The surface this binder covers is made of helix, strand and loop, with nonpolar side chains lying among charged ones. It belongs to our target, a nuclear transport factor 2 family protein from Pseudonocardia, and the binder is a helical miniprotein of 75 residues.

Target sequence: MTDIQAFADRYVAIWNEADPATRRAAVDELWAPDATEYTDTREHRGHAALRERVRSSHDELVADKGYRFHRDGPAHGHHGTVAFRAVMRPAAGGDVEWSALIVARLDDEGRIREDHQFALAP

Starting binder sequence: NLFDELSEEDRALVEYARRLIEPAIEAKKKAKSPEEVEKINKKAVERVDIFLASQGADDEEKKRVLAVLLEILAQ

In silico complex, binder last:
Amino acid sequence: MTDIQAFADRYVAIWNEADPATRRAAVDELWAPDATEYTDTREHRGHAALRERVRSSHDELVADKGYRFHRDGPAHGHHGTVAFRAVMRPAAGGDVEWSALIVARLDDEGRIREDHQFALAP
Amino acid sequence: NLFDELSEEDRALVEYARRLIEPAIEAKKKAKSPEEVEKINKKAVERVDIFLASQGADDEEKKRVLAVLLEILAQ
Repeated sequence: MTDIQAFADRYVAIWNEADPATRRAAVDELWAPDATEYTDTREHRGHAALRERVRSSHDELVADKGYRFHRDGPAHGHHGTVAFRAVMRPAAGGDVEWSALIVARLDDEGRIREDHQFALAP
Repeated sequence: NLFDELSEEDRALVEYARRLIEPAIEAKKKAKSPEEVEKINKKAVERVDIFLASQGADDEEKKRVLAVLLEILAQ
């Protein structure tokens, strides 16, 4: 069994990682090569698309606007599936400005095959 | 109208983001000053911008979708 709390923390940490090479490597290690991330309105399949998806949100929300992502509460998991909440708030302090429920299906090696981010009302 | 000119993908962004501005519309009914209204509108726009970024929308998608949402917010 993958340590589901550590998995959730690694997932969130990718979005906060400022170094582009480190962030790309973390994407390649966390998602399987043919994995898909689904958001409410679109999907991103494969490492190239996932790297760009993560880069875009990181650069805009973390680097430019000064937000930071955090896991909100414990992760839960069974049968190769992990679910947890993530929140975003200003790094300098302030209210939650975005949150999501994340549900990830893992392969036998503990990498993401599919994950869904469900944006929640703040 | 601007909504009818959007692609299906852009319309989905509007439909999901609309829920972020509905509370602002309700809150403005109780606002006691133009300054309070402006503050409510600004927060709603910030929340929409964050949502669009969370979906991976590029700058052009954001412009098209925001134009529609701002019209809704102004009503």

The binder's second helix meets the target's Leu61, Tyr67, Met88 and Trp98, and its end reaches the target loop from Thr39 to Arg42. The first and third helices also touch that loop. Every structure and binding effect here is a computed estimate, still to be checked by experiment.

Each step edits the baseline, the best design so far. Edits come in pairs, so we can seldom credit either alone.

## Step 1: R47K and E61K

With R47K in the second helix and E61K in the third, predicted binding is weaker. The binder's Arg47 forms a salt bridge with target Glu97 and rests against target Pro122, whereas lysine finds no lasting partner. At binder position 61, a salt bridge to target Arg42 gives way to neighbouring positive charges. Either change could explain the loss, and we keep neither.

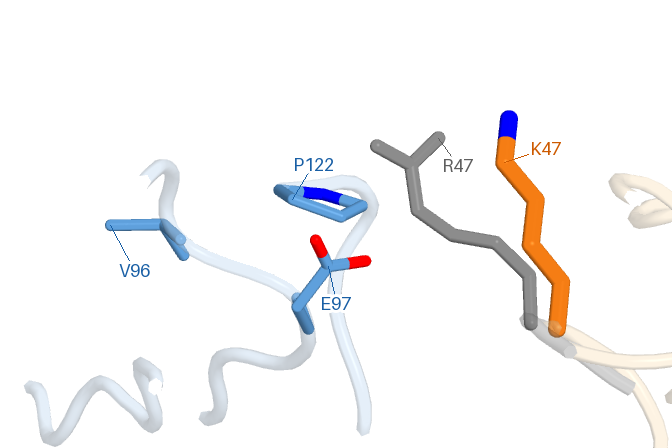
R47K near target Val96, Glu97 and Pro122, with the old side chain in gray, the new one in orange and target residues in blue. Only one of the repeated predictions is pictured each time, with dashes for its possible hydrogen bonds; the text counts only contacts that most of the models share.

## Step 2: S54E and E61Q

The pair S54E and E61Q ranks worse than the baseline. Near the end of the binder's second helix, Glu54 gains a salt bridge to target Arg53 but lacks serine's hydrogen bond to target Trp98. The binder's Gln61 offers target Arg42 only a neutral hydrogen bond. The new charge pair apparently cannot make up for what is surrendered.

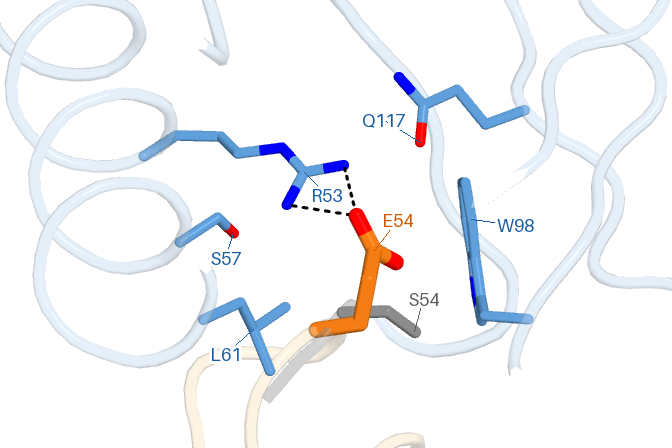
S54E with target Arg53, Ser57, Leu61 and Trp98.

## Step 3: A53L and Q55H

Next come A53L and Q55H, both in the second helix, and the design is far less likely to bind, by the model. No reliable bound arrangement emerges, so we have only the old contacts to read. The binder's Ala53 fits against target Glu60 and Leu61, while its Gln55 hydrogen-bonds to target Thr39, Asp40 and Thr41. Leucine may be too bulky, or histidine's ring unable to reproduce those bonds.

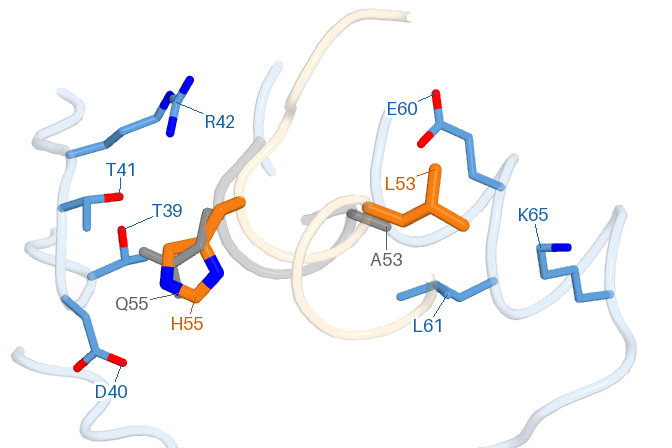
Q55H and A53L with target Thr39 to Arg42, Glu60, Leu61 and Lys65.

## Step 4: L20F and A57L

L20F in the first helix and A57L in the loop after the second leave predicted binding about the same. The binder's Leu20 only grazes target Pro122, and phenylalanine makes no consistent contact. Its Leu57 lies more fully against target Arg42 than alanine does. Elsewhere, a salt bridge to target Arg42 appears and one to target Glu97 disappears, perhaps an even exchange. The baseline stands.

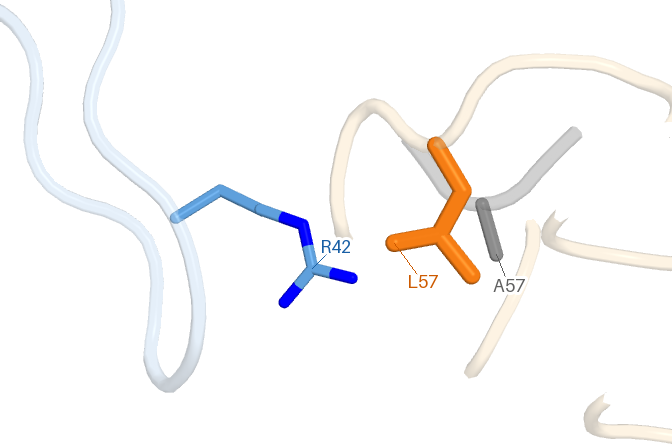
A57L beside target Arg42.

## Step 5: A12D and R47H

Combining A12D in the first helix with R47H in the second, the design comes out ahead in the prediction. The binder's His47 replaces the salt bridge to target Glu97 with a hydrogen bond, and lies against both that residue and target Pro122. Its Asp12 has less contact with target Thr41 than alanine does, while its Phe51 now meets target Asp40.

The ring's fit may be what helps, though several hydrogen bonds vanish elsewhere and the contacts do not settle the matter. Both edits enter the baseline.

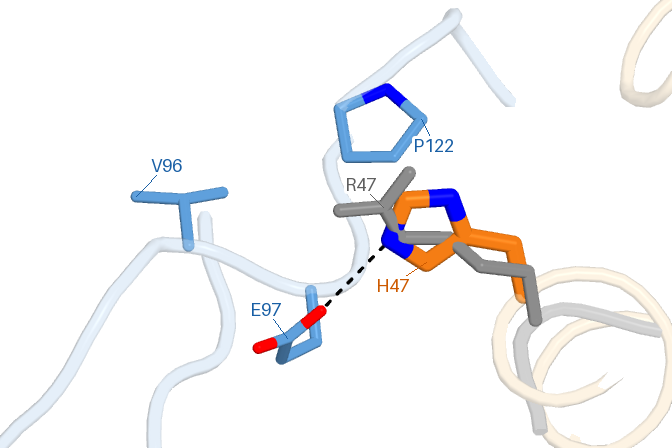
R47H with target Val96, Glu97 and Pro122.

## Step 6: I50N and S54Q

Together, I50N and S54Q are predicted to impair binding. The binder's Ile50, in the second helix, sits against target Tyr67, Met88 and Trp98. Asparagine loses Trp98 but hydrogen-bonds to target Tyr67 and the backbone of target Glu97. The binder's Gln54 adds hydrogen bonds to target Arg53 and Ser57. Polar groups must shed water to make such bonds, which may be why more of them bring no gain.

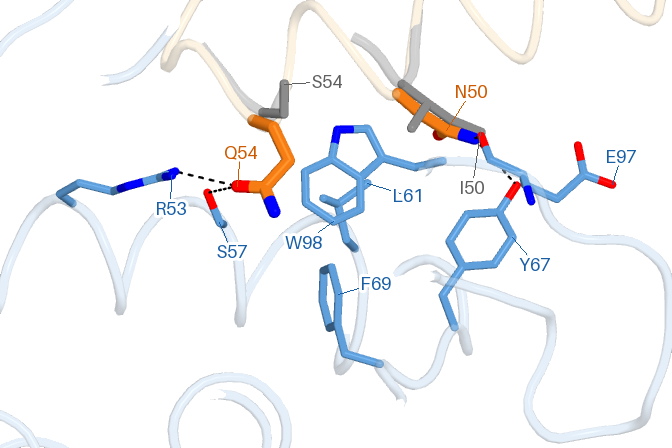
S54Q and I50N with target Arg53, Ser57, Leu61, Tyr67, Glu97 and Trp98.

## Step 7: L13N and S54D

With L13N and S54D, the design falls far behind in the prediction, and the model cannot place it with confidence. In the baseline, the binder's Leu13 in the first helix leans on target Thr41, and its Ser54 on target Trp98. Asparagine removes a nonpolar surface, aspartate may put a charge against the aromatic ring, and both tend to be poor helix formers. We cannot tell which matters.

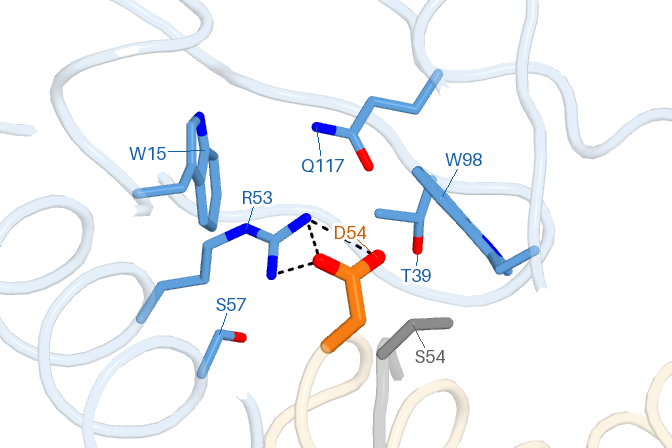
S54D with target Trp15, Thr39, Arg53, Ser57 and Trp98.

## Step 8: A57W and E61W

Placing tryptophans through A57W and E61W makes predicted binding weaker. From the binder's loop, Trp57 covers target Thr41 and Arg42 and hydrogen-bonds to the threonine. The binder's Trp61, however, scarcely reaches target Arg42, so the salt bridge is gone. Its His47 also lets go of target Glu97. Added bulk seems a poor substitute for these contacts.

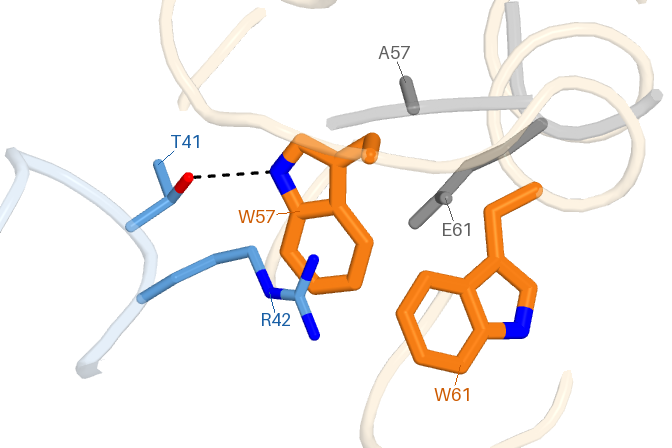
A57W and E61W with target Thr41 and Arg42.

## Step 9: Y16F and F51L

Y16F in the first helix, paired with F51L in the second, ranks worse. The binder's Phe16 retains tyrosine's contacts with target Asp40 and Thr41 and adds target Ala119. At binder position 51, phenylalanine spans target Asp40 and Ala119, while the smaller leucine only brushes Ala119. Losing that ring is a plausible cause, although it is never tested alone.

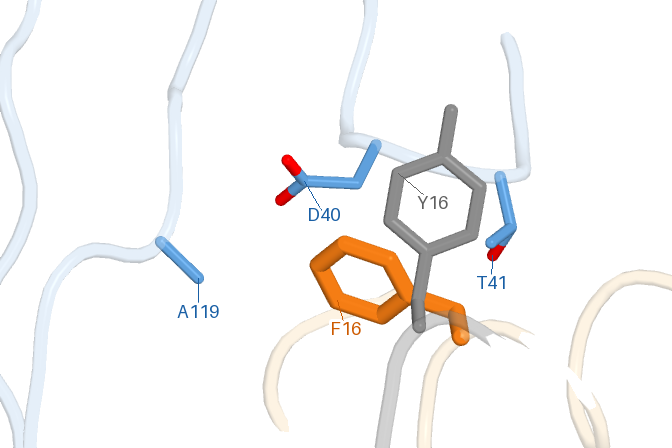
Y16F with target Asp40, Thr41 and Ala119.

## Step 10: E9S and I50P

After E9S and I50P, the design is less likely to bind, by the model. In the binder's first helix, Ser9 is too short and uncharged to keep glutamate's salt bridge with target Arg42. The binder's Pro50 holds on to target Met88 but loses Tyr67 and Trp98. Proline also lacks the backbone hydrogen a helix needs, and a distortion could explain the nearby bonds lost to target Glu97.

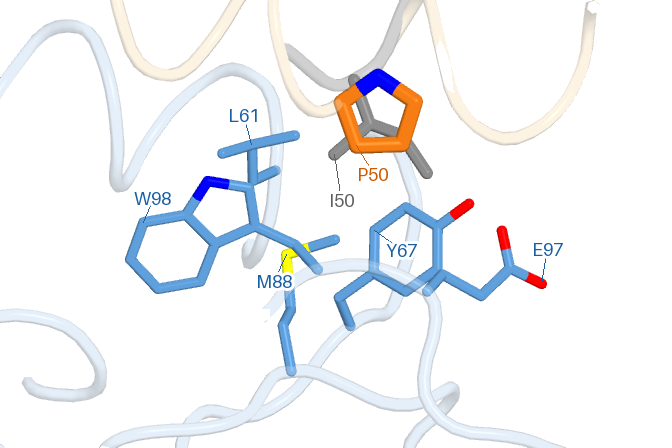
I50P with target Leu61, Tyr67, Met88, Glu97 and Trp98.

## Step 11: Y16N and E46R

The edits Y16N and E46R are predicted to improve binding. The binder's Glu46, in the second helix, sits close to target Glu97, negative against negative. Arginine turns that into a salt bridge, while the one from binder Lys43 lapses.

The smaller binder Asn16 leaves target Asp40 but stays on Thr41. Nearby, binder Asp12 settles against that threonine and binder Arg19 hydrogen-bonds to the backbone of target Ala119. Charge matching is the simplest explanation, but the first helix may contribute. We carry both edits forward.

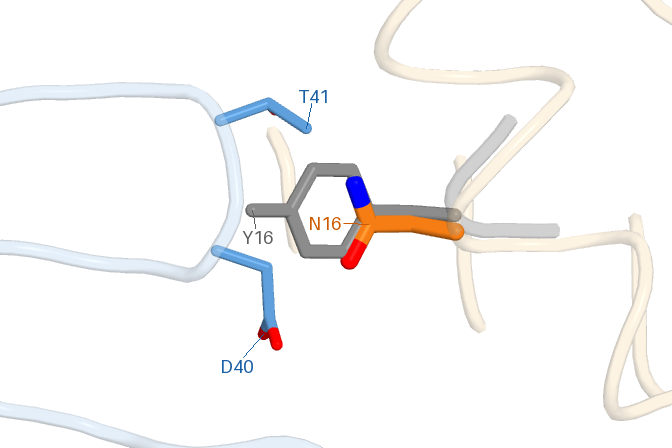
Y16N with target Asp40 and Thr41.

## Step 12: D12G and R46F

Against this new baseline, D12G with R46F comes out behind in the prediction. The binder's Phe46 touches target Glu97 but has no charge to pair with it. Its Gly12 loses most of the contact with target Thr41 and may loosen the first helix. The result fits a preference for positive charge at binder position 46, without isolating it.

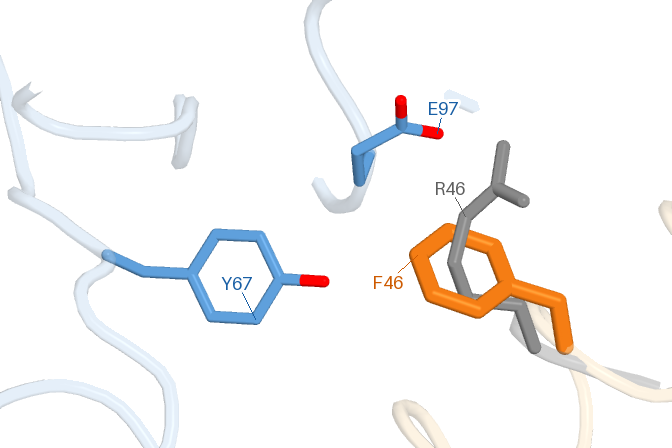
R46F with target Tyr67 and Glu97.

## Step 13: I50N and G56N

I50N, now with G56N in the loop after the second helix, ranks about level with the baseline. The binder's Asn50 again gives up target Trp98 and gains hydrogen bonds to target Tyr67 and the Glu97 backbone. Its Asn56 bonds to target Arg53, Ser56 and Ser57, where glycine only skims target Arg42. These gains may just cover the cost of burying polar groups, and neither edit is kept.

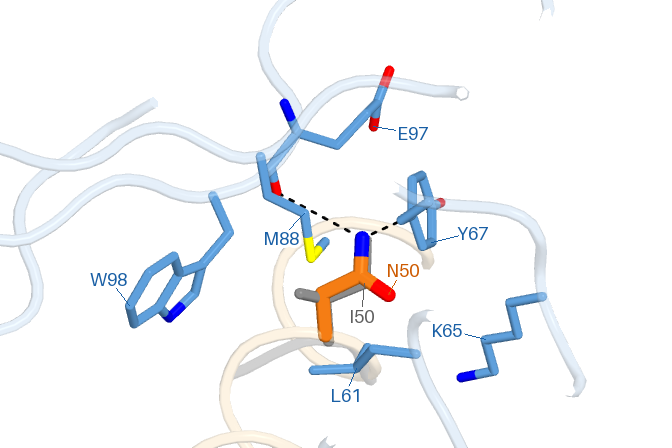
I50N with target Leu61, Lys65, Tyr67, Met88, Glu97 and Trp98.

## Step 14: I50N and S54Q

When I50N and S54Q return on the present baseline, predicted binding is essentially unchanged. The binder's Asn50 and Gln54 make the same hydrogen bonds as in step 6, while its His47 and Gln55 lose bonds to target Glu97 and Asp40, respectively. The contacts do not explain the different outcome, but it suggests that an edit's cost depends on the surrounding design. The baseline stays.

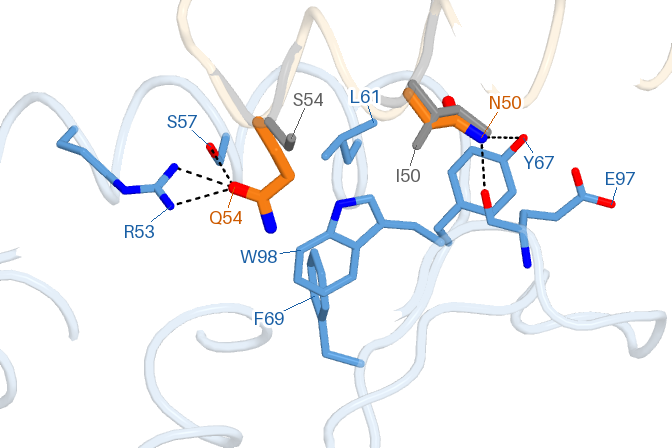
I50N and S54Q with target Arg53, Ser57, Leu61, Tyr67, Glu97 and Trp98.

## Step 15: S54Q and Q55E

S54Q with Q55E makes little difference to predicted binding. The binder's Gln54 hydrogen-bonds to target Ser57 and touches target Leu61, Phe69 and Trp98. Its Glu55 has glutamine's length and preserves most bonds to the target loop, but the bond to the side chain of target Asp40 becomes an encounter between like charges. Gains and losses may cancel, and we keep the baseline.

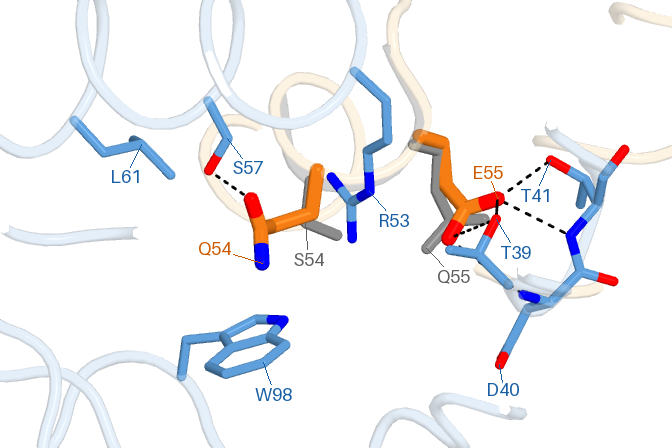
Q55E and S54Q with target Thr39, Asp40, Thr41, Ser57, Leu61 and Trp98.

## Step 16: R19K and Q55D

With R19K in the first helix and Q55D, predicted binding is much weaker. The binder's Lys19 keeps the bond to the backbone of target Ala119. Its Asp55 still bonds to the target loop and gains a salt bridge to target Arg42, but sits near negative target Asp40. Meanwhile, binder Glu9 and Asp12 lose packing against that loop.

Since Glu55 is tolerated in step 15, charge alone seems an insufficient explanation. Aspartate's shorter reach may strain the fit, though the lysine could share responsibility.

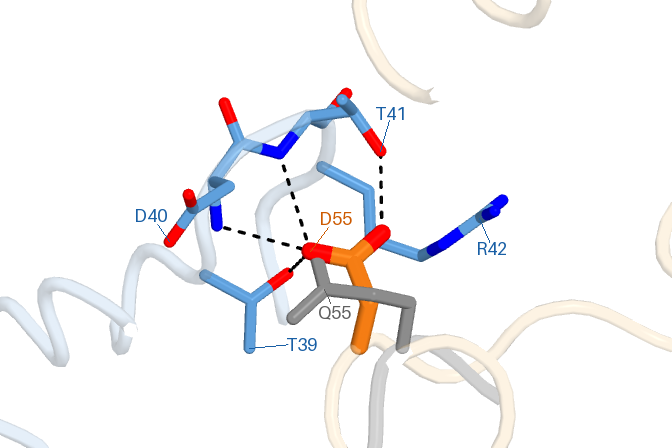
Q55D with target Thr39, Asp40, Thr41 and Arg42.

## What the target asks of a binder

The best design is the baseline from step 11, carrying A12D, Y16N, E46R and R47H. It ranks far better than the start, and its interface is predicted with confidence.

Final binder sequence: NLFDELSEEDRDLVENARRLIEPAIEAKKKAKSPEEVEKINKKAVRHVDIFLASQGADDEEKKRVLAVLLEILAQ

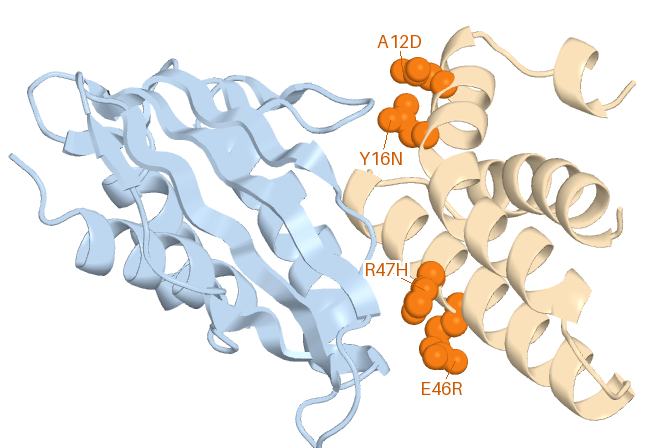
The final complex, with the target in pale blue, the binder in pale orange and the side chains that differ from the start as orange spheres.

The predictions favor a second helix that sets Ile50 against the target's Leu61, Tyr67, Met88 and Trp98, supported by aromatic binder Phe51 and small binder residues at 53 and 54. Asparagine at binder position 50 and glutamine at 54 can be tolerated, but bring no predicted gain. At binder position 55, they favor a side chain of glutamine's length that can hydrogen-bond along the target loop from Thr39 to Thr41.

Around this centre, they favor matched charges: binder Arg46, with His47 beside it, facing target Glu97, and binder Glu9 and Glu61 facing target Arg42. The first helix rests on target Thr41 through Asp12, Leu13 and Asn16.

Remembering that every edit has a partner, the predictions argue against proline at binder position 50, a smaller side chain at 51, an acid at 54 and the removal of those matched charges. The largest predicted losses accompany A53L with Q55H, L13N with S54D, and R19K with Q55D. Each touches the end of the second helix, where a close fit appears to matter more than extra contacts.